How do you get a small helical protein to hold a surface where nonpolar side chains and exposed backbone lie right beside arginines and lysines? Covering the nonpolar parts is favorable, but any polar group that loses its water needs a new partner. That is the problem at this site on the nitrogenase iron protein of Methanospirillum hungatei JF-1.

The target sequence: MKQIALYGKGGIGKSTTSANLSAALVNRGLSVMQIGCDPKRDSTRMLMKGILIPTVLDLIRERGEENLTLDDVVFTGYKGVRCVEAGGPEPGVGCAGRGIIATFQLLERLSAFDEDIIVYDVLGDVVCGGFAMPMRKGYAQEIYLVTSGELMSLYAANNICKAISRISQNVRQVCRLGGVICNSRNLPDEEKLVGAFASEVGSKIIAYIPRSGLVQYAELNNQTVIEFAPDSSLSATYQSLAEEIMTNTDFVIPKPLEIEELEKLARSYLPTIDHQGINH

The starting design, a 63-residue minibinder with two helices: FDDDDDDDLSDDELMDELFDFMDDFYERFLRRHGIDGDMDVFLMDRFWDELFDDWPEYRRRRR

Predicted complex (target, then binder):
Amino acid sequence: MKQIALYGKGGIGKSTTSANLSAALVNRGLSVMQIGCDPKRDSTRMLMKGILIPTVLDLIRERGEENLTLDDVVFTGYKGVRCVEAGGPEPGVGCAGRGIIATFQLLERLSAFDEDIIVYDVLGDVVCGGFAMPMRKGYAQEIYLVTSGELMSLYAANNICKAISRISQNVRQVCRLGGVICNSRNLPDEEKLVGAFASEVGSKIIAYIPRSGLVQYAELNNQTVIEFAPDSSLSATYQSLAEEIMTNTDFVIPKPLEIEELEKLARSYLPTIDHQGINH
Amino acid sequence: FDDDDDDDLSDDELMDELFDFMDDFYERFLRRHGIDGDMDVFLMDRFWDELFDDWPEYRRRRR
Repeated sequence: MKQIALYGKGGIGKSTTSANLSAALVNRGLSVMQIGCDPKRDSTRMLMKGILIPTVLDLIRERGEENLTLDDVVFTGYKGVRCVEAGGPEPGVGCAGRGIIATFQLLERLSAFDEDIIVYDVLGDVVCGGFAMPMRKGYAQEIYLVTSGELMSLYAANNICKAISRISQNVRQVCRLGGVICNSRNLPDEEKLVGAFASEVGSKIIAYIPRSGLVQYAELNNQTVIEFAPDSSLSATYQSLAEEIMTNTDFVIPKPLEIEELEKLARSYLPTIDHQGINH
Repeated sequence: FDDDDDDDLSDDELMDELFDFMDDFYERFLRRHGIDGDMDVFLMDRFWDELFDDWPEYRRRRR
């Protein structure tokens, strides 16, 4: 059983990337579970025909974990992808550490972890125990960062690198960084900037996902791009990402940048701006 | 030869202890820095450093 986590800042397109990755993986004949570790419940939506399934965390709070069965928390989506919304720490509310731990303990007790591959879709905006729960031994062994060239996105990616690095220095965990997924915001020299960031932390870009209006059309039809437009170049990009992840052997304990180093790196890829504010 | 305090715990037990500490530390960190809302990028970066600066003392008290 392969277990991977996609980490990224809220709003970066992480759930779109995760759902299309899971759809590409099941199309390759693998059994797939996707677990949303985000309070928004939108991780699995495009795999579930637009349906927002309840979070396990909320169900535990409402009914007590002893009253929950596998069928209460696991839903079947696109081509048999098993969908779970675990919940997650909320920005502005703080850490839900004990609740997230209880969620994963319930899923273990119910034997929910029984697929060829598990994809964790994790919010990277809040630091705490709930944020790090998928990094624990027995869960995600491979971490992939979803980022753009936007500075706030790179800060979130670097913070995840710091979490992996600091935890590995103090406990013998097996979680490693597998690569960086650039989800494009059409910034100048963006692929070069994100590539330089990936190299500086000791990793690599494994995918560059171009910005495309096709994502919006697919989502308006409650589908992933893989389902909506299987022959599109964007679908081929997600299929290539699935292949890169399945064949990847290059895992590292990342070397996070100091915040000032990250800002200097981002600044070095900004185009020169004249006094009229026009890039050259 | 092994003088490391974590030799008495499995990796799973050590991670459980770390998560327990992270929950206790989170509220202390917010108070230490006077945070009423979301952390900024500098505080998020400090969180890991300060957590693991305090970690050896937490471990010692639990022995």

Every structure and binding effect below comes from computation, and none has been measured. Replacements are always in the binder, and each mutant is built on and compared with the best design so far, which I call the working design.

The first mutant combines Asp3Pro, Met15Phe and Leu30Lys, and the predicted effect on affinity is beneficial. Only position 15, in the first helix, has steady contact with the target. Methionine there lies against the target's Arg136, Ile167 and Val171, whereas phenylalanine meets Ala132, Met135 and Arg136. A rigid ring plausibly suits this largely nonpolar patch, though its share of the gain is not isolated. All three replacements enter the working design.

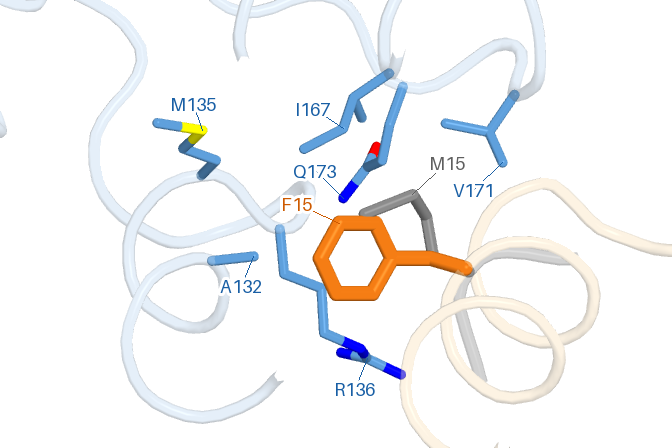
Met15Phe near the target's Ala132, Met135 and Arg136, with the old side chain gray, the new one orange and target residues blue. Dashes in these pictures mark polar contacts in a single prediction; the text goes by what most predictions agree on, which may be fewer bonds.

With Asp7Thr, Phe15Lys, Asp23Ser and Asp49Leu, modelled binding moves sharply downward. No reliable pose emerges, so only the old contacts can guide us. Lysine would bring a positive charge to the patch beside the target's Arg136, and leucine cannot keep Asp49's salt bridges to the target's Lys162 and Arg166. Either could be costly.

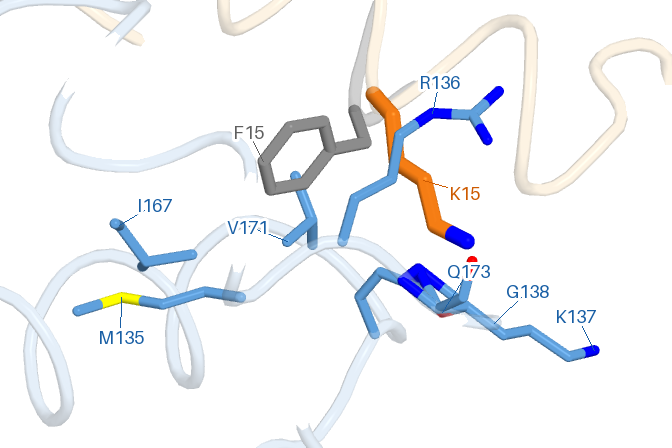
Phe15Lys laid onto the earlier pose, near the target's Met135, Arg136 and Ile167.

Given Asp11Gly, Leu18Ser, Phe42Gly and Phe47Tyr, binding is expected to decrease greatly. Again the binder cannot be placed with confidence. In the working design, Asp11 pairs with the target's Lys137 and Arg172, Leu18 covers Ile167 and Val171, Phe42 meets Ile259, and Phe47 meets Val127. Much of that side-chain material disappears, and glycines may also loosen both helices.

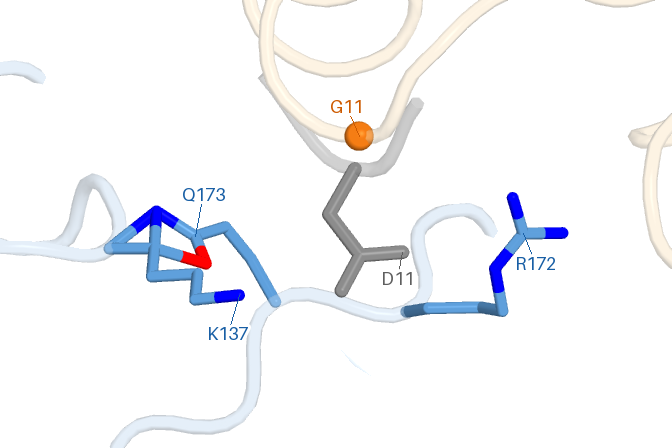
Asp11Gly laid onto the earlier pose, beside the target's Lys137, Arg172 and Gln173.

What Asp12Gln, Asp23Asn, Phe42Gln and Asp45Glu produce is much weaker predicted binding. Gln12 gains a hydrogen bond to the target's Lys137 backbone, but Asn23 loses the one to Gly129, and Gln42 no longer holds Ile259. Glu45 keeps the salt bridge to the target's Lys162 while coming close to Glu258, where like charges may repel.

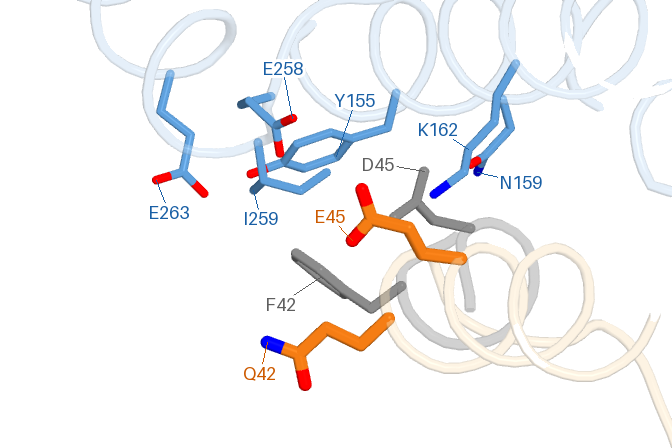
Asp45Glu and Phe42Gln, with the target's Lys162, Glu258 and Ile259.

In the Phe42Val and Phe52Tyr mutant, computed recognition of the target is far poorer. Both positions are in the second helix. Valine seems too short to reach the target's Ile259, and Tyr52 stays against Arg166 and Asn170 but loses Ile167. Each gives up a nonpolar contact, and I cannot apportion the blame.

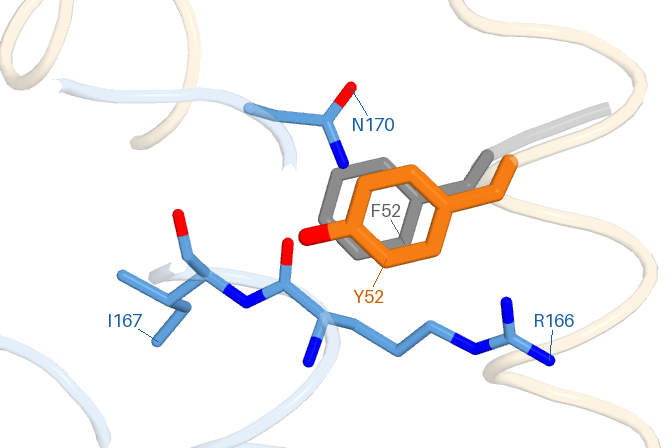
Phe52Tyr beside the target's Arg166, Ile167 and Asn170.

Tyr26Asn with Asp38Pro seems, in the model, to hurt binding badly. There is no trustworthy pose. Tyr26 normally spreads across the target's loop residues Gly94, Cys95 and Val126 through Cys128, an area asparagine is probably too small to cover. Proline, in the binder's connecting loop, may also disrupt Asp38's hydrogen bond to the target's Gly92 backbone.

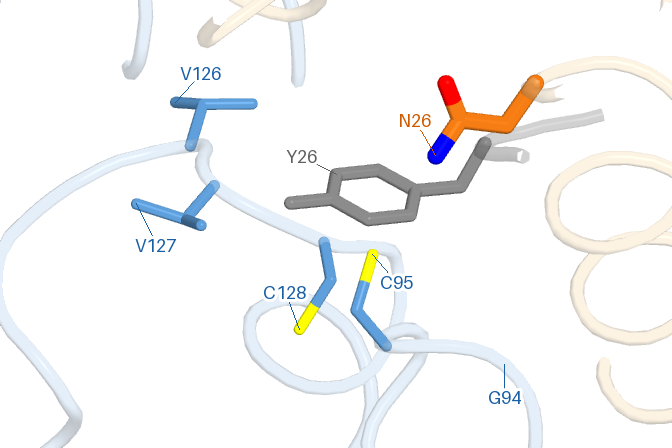
Tyr26Asn, with the target's Gly94, Cys95, Val126, Val127 and Cys128.

For Leu14Ala, Asp23Pro, Met39Lys and Asp45Ser, the predicted effect is strongly detrimental. Ala14 still touches the target's Val171, but Lys39 trades Val127 for Asp125, and Ser45 cannot form a salt bridge to Lys162. Pro23 drops the hydrogen bond to the target's Gly129 and is likely to distort the first helix.

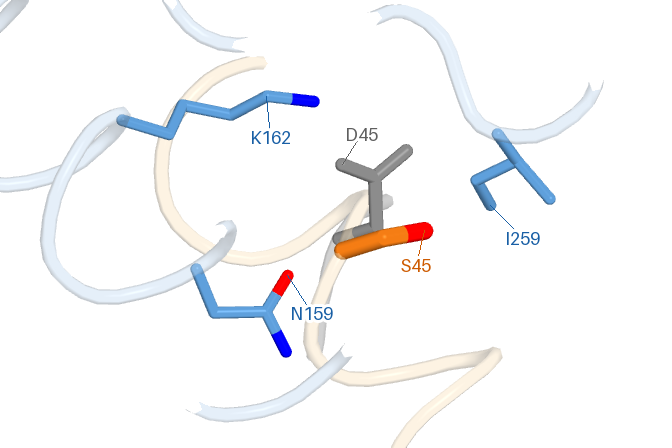
Asp45Ser near the target's Asn159, Lys162 and Ile259.

After Asp16Tyr, Phe42Asn and Phe52Tyr, modelled binding falls steeply. Tyr16 exchanges a salt bridge to the target's Arg136 for a hydrogen bond and adds contact with Ile101 and Met133. Meanwhile Asn42 only grazes the target's Ile259, and Tyr52 again lets go of Ile167.

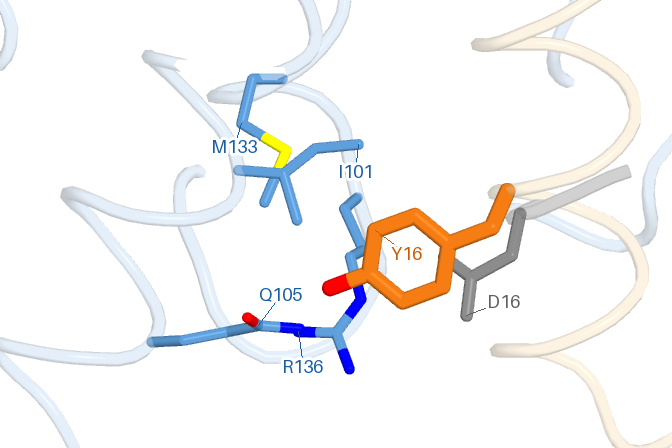
Asp16Tyr among the target's Ile101, Met133 and Arg136.

With Asp11Asn and Phe15Trp, binding is expected to stay about level. Asn11 gives up the salt bridges to the target's Lys137 and Arg172 but hydrogen-bonds to the backbone of Arg172 and Gln173. Trp15 covers the target's Met135, Arg136, Ile167 and Val171 and also bonds to the Gln173 backbone. Gains and losses may cancel, and the working design is unchanged.

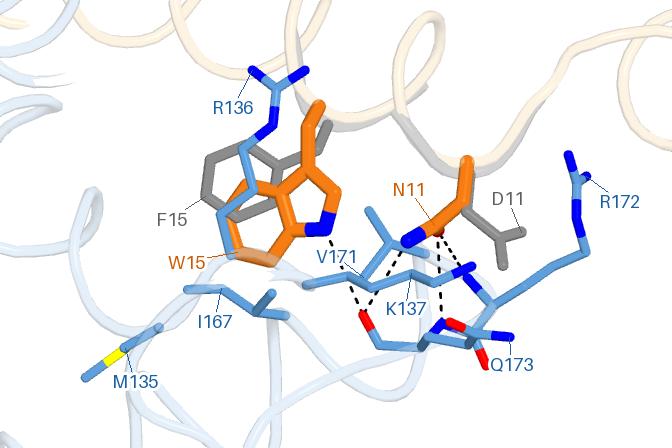
Phe15Trp and Asp11Asn, with the target's Met135, Arg136, Arg172 and Gln173.

Phe15Leu, Met22Leu and Phe52Leu together give much weaker predicted binding. Leu15 touches the target's Arg136 and Val171 but leaves Ala132 and Met135. Leu22 loses methionine's hold on the target's Cys128, Gly129 and Ala132, and Leu52 keeps only Arg166. All three remain hydrophobic, which suggests that reach and shape matter too.

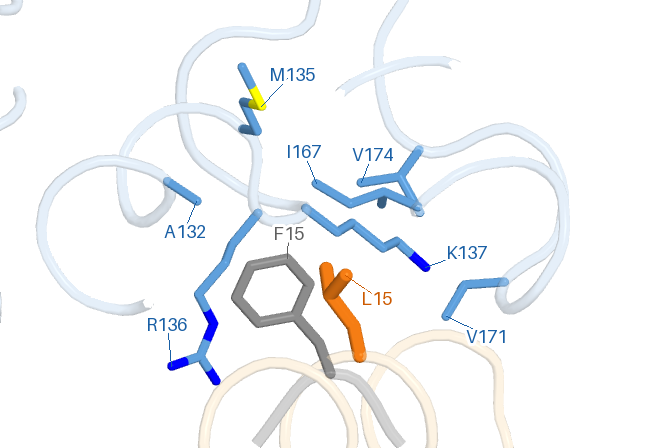
Phe15Leu, with the target's Ala132, Met135, Arg136 and Val171.

In the Asp16Tyr and Phe52Val mutant, computed recognition is essentially intact. Tyr16 repeats its earlier contacts, while Val52 touches only the target's Arg166. So losing Ile167 at position 52 need not be ruinous, unless Tyr16 is compensating. It also hints that the earlier Asp16Tyr mutant suffered from its other replacements. Neither change is carried forward.

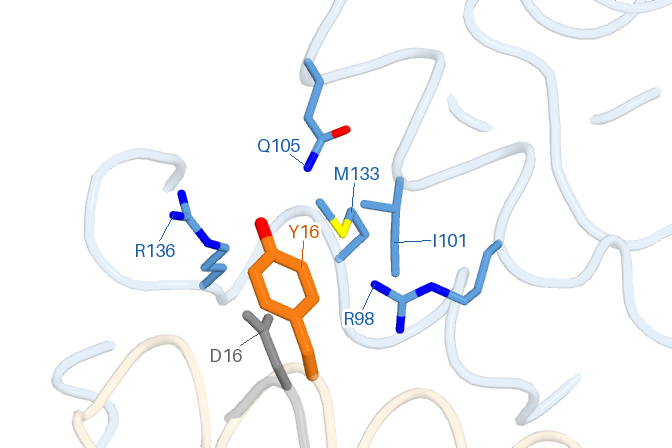
Asp16Tyr, with the target's Arg98, Ile101, Met133 and Arg136.

Leu9Glu, Asp49Tyr and Phe52Tyr appear to hurt predicted binding severely. No dependable pose is found. Leu9 bonds to the target's Arg172 through backbone, so its side chain's role is unclear. Tyr49 removes the charge facing the target's Lys162 and Arg166, a plausible cost, although Tyr52 has accompanied other large declines.

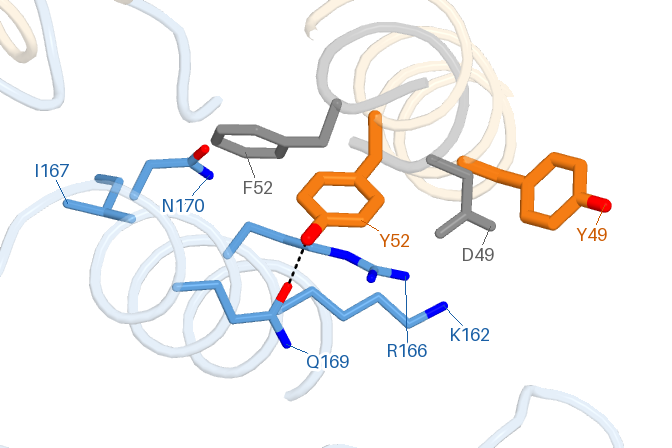
Phe52Tyr and Asp49Tyr near the target's Lys162, Arg166, Ile167 and Asn170.

From Phe15Tyr and Glu27Lys, little effect on affinity is expected. Tyr15 rests on the target's Arg136 and Val171, and position 27 only skims the target with either charge. Tyrosine lists the same partners as leucine did, so leaving Ala132 and Met135 seems insufficient to explain the leucine mutant's decline. The working design stays as it is.

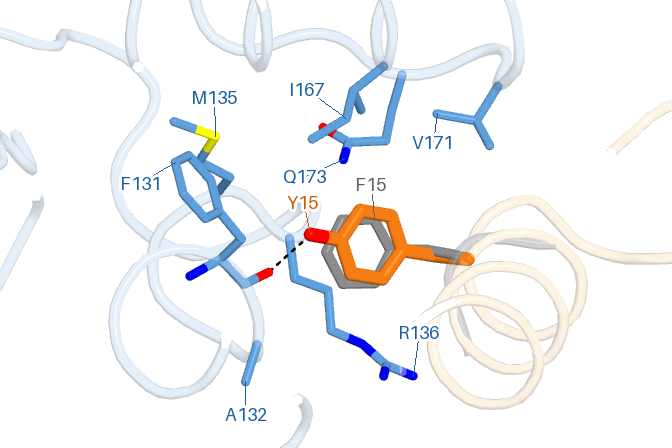
Phe15Tyr, with the target's Ala132, Met135, Arg136 and Val171.

Following Phe19Ile and Met44Gln, modelled binding moves upward. Ile19 keeps the target's Gly97, Ile101 and Gly129, and exchanges Gly130 and Met133 for Ala132. The smaller side chain may let the helix settle on this glycine-rich surface, as the binder's Asp23 now bonds to the Gly97 backbone. Gln44 retains the target's Val127 and adds a hydrogen bond to the Asp125 backbone, which methionine's side chain cannot donate. Either could be responsible, and both join the working design.

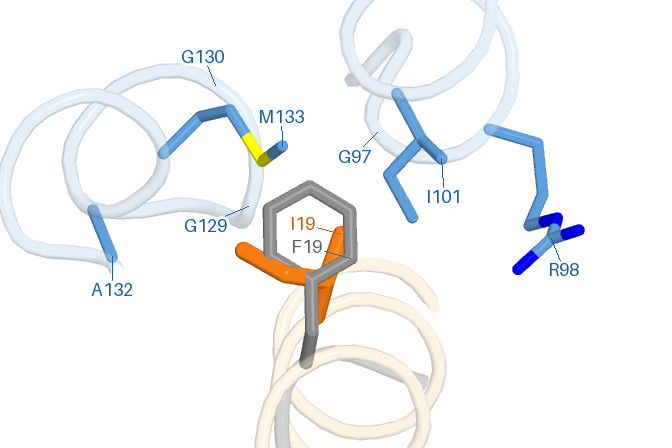
Phe19Ile against the target's Gly97, Ile101, Gly129 and Ala132.

With Phe1Tyr, Phe42Leu, Asp45Asn and Trp48Leu, binding is expected to increase. Tyr1 finds the target's Asn170, and the binder's Pro3 now contacts Asn170 through Arg172. Leu42 gives up the target's Met152 but holds Tyr155 and Ile259. Asn45 swaps a salt bridge for hydrogen bonds to the target's Asn159 and Lys162. Leu48 keeps the target's Lys162 and Ala163, trading Val127 and Phe131 for Val126 and Asn159. Trimming two bulky rings may improve the second helix's fit, but no single replacement can claim the credit. All four are kept.

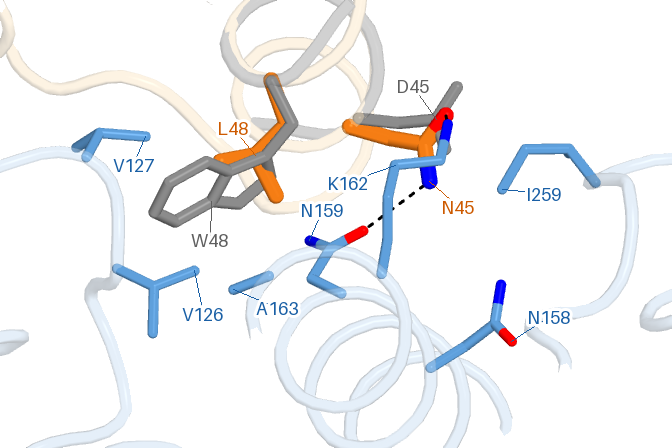
Trp48Leu and Asp45Asn, with the target's Val126, Asn159, Lys162 and Ala163.

That mutant is the best overall, with a confidently modelled interface and far better predicted binding than the start. Its sequence: YDPDDDDDLSDDELFDELIDFMDDFYERFKRRHGIDGDMDVLLQNRFLDELFDDWPEYRRRRR

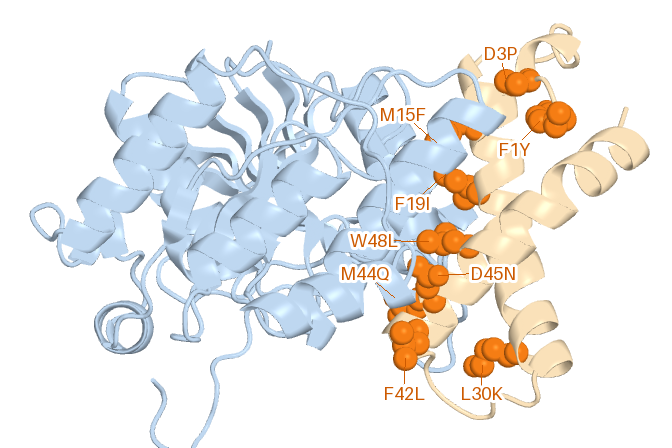
The final complex, with the target pale blue, the binder pale orange and side chains that differ from the start as orange spheres.

So what does this target want? Remembering that replacements always came in groups, the predictions favor a nonpolar center edged with well-placed polar groups. On the binder's first helix, that means an aromatic ring at 15 beside the target's Met135 and Arg136, isoleucine at 19 over Gly97 and Ile101, and Met22 and Tyr26 around Val127 to Gly129. On the second, it means a hydrophobe at 42 long enough to reach the target's Ile259, leucine at 48 against Ala163, and phenylalanine at 52 near Arg166, where valine is tolerated alongside Tyr16.

Among polar positions, the predictions favor the binder's Asp23 and Gln44 facing the target's Gly129 and Asp125, Asn45 between Asn159 and Lys162, and Asp49 opposite Lys162. The acids at 11 and 16 pair with target arginines but look negotiable. They argue against lysine at 15, short or polar residues at 42, tyrosine at 52, removing Tyr26 or the charge at 49, and glycine or proline within the helices.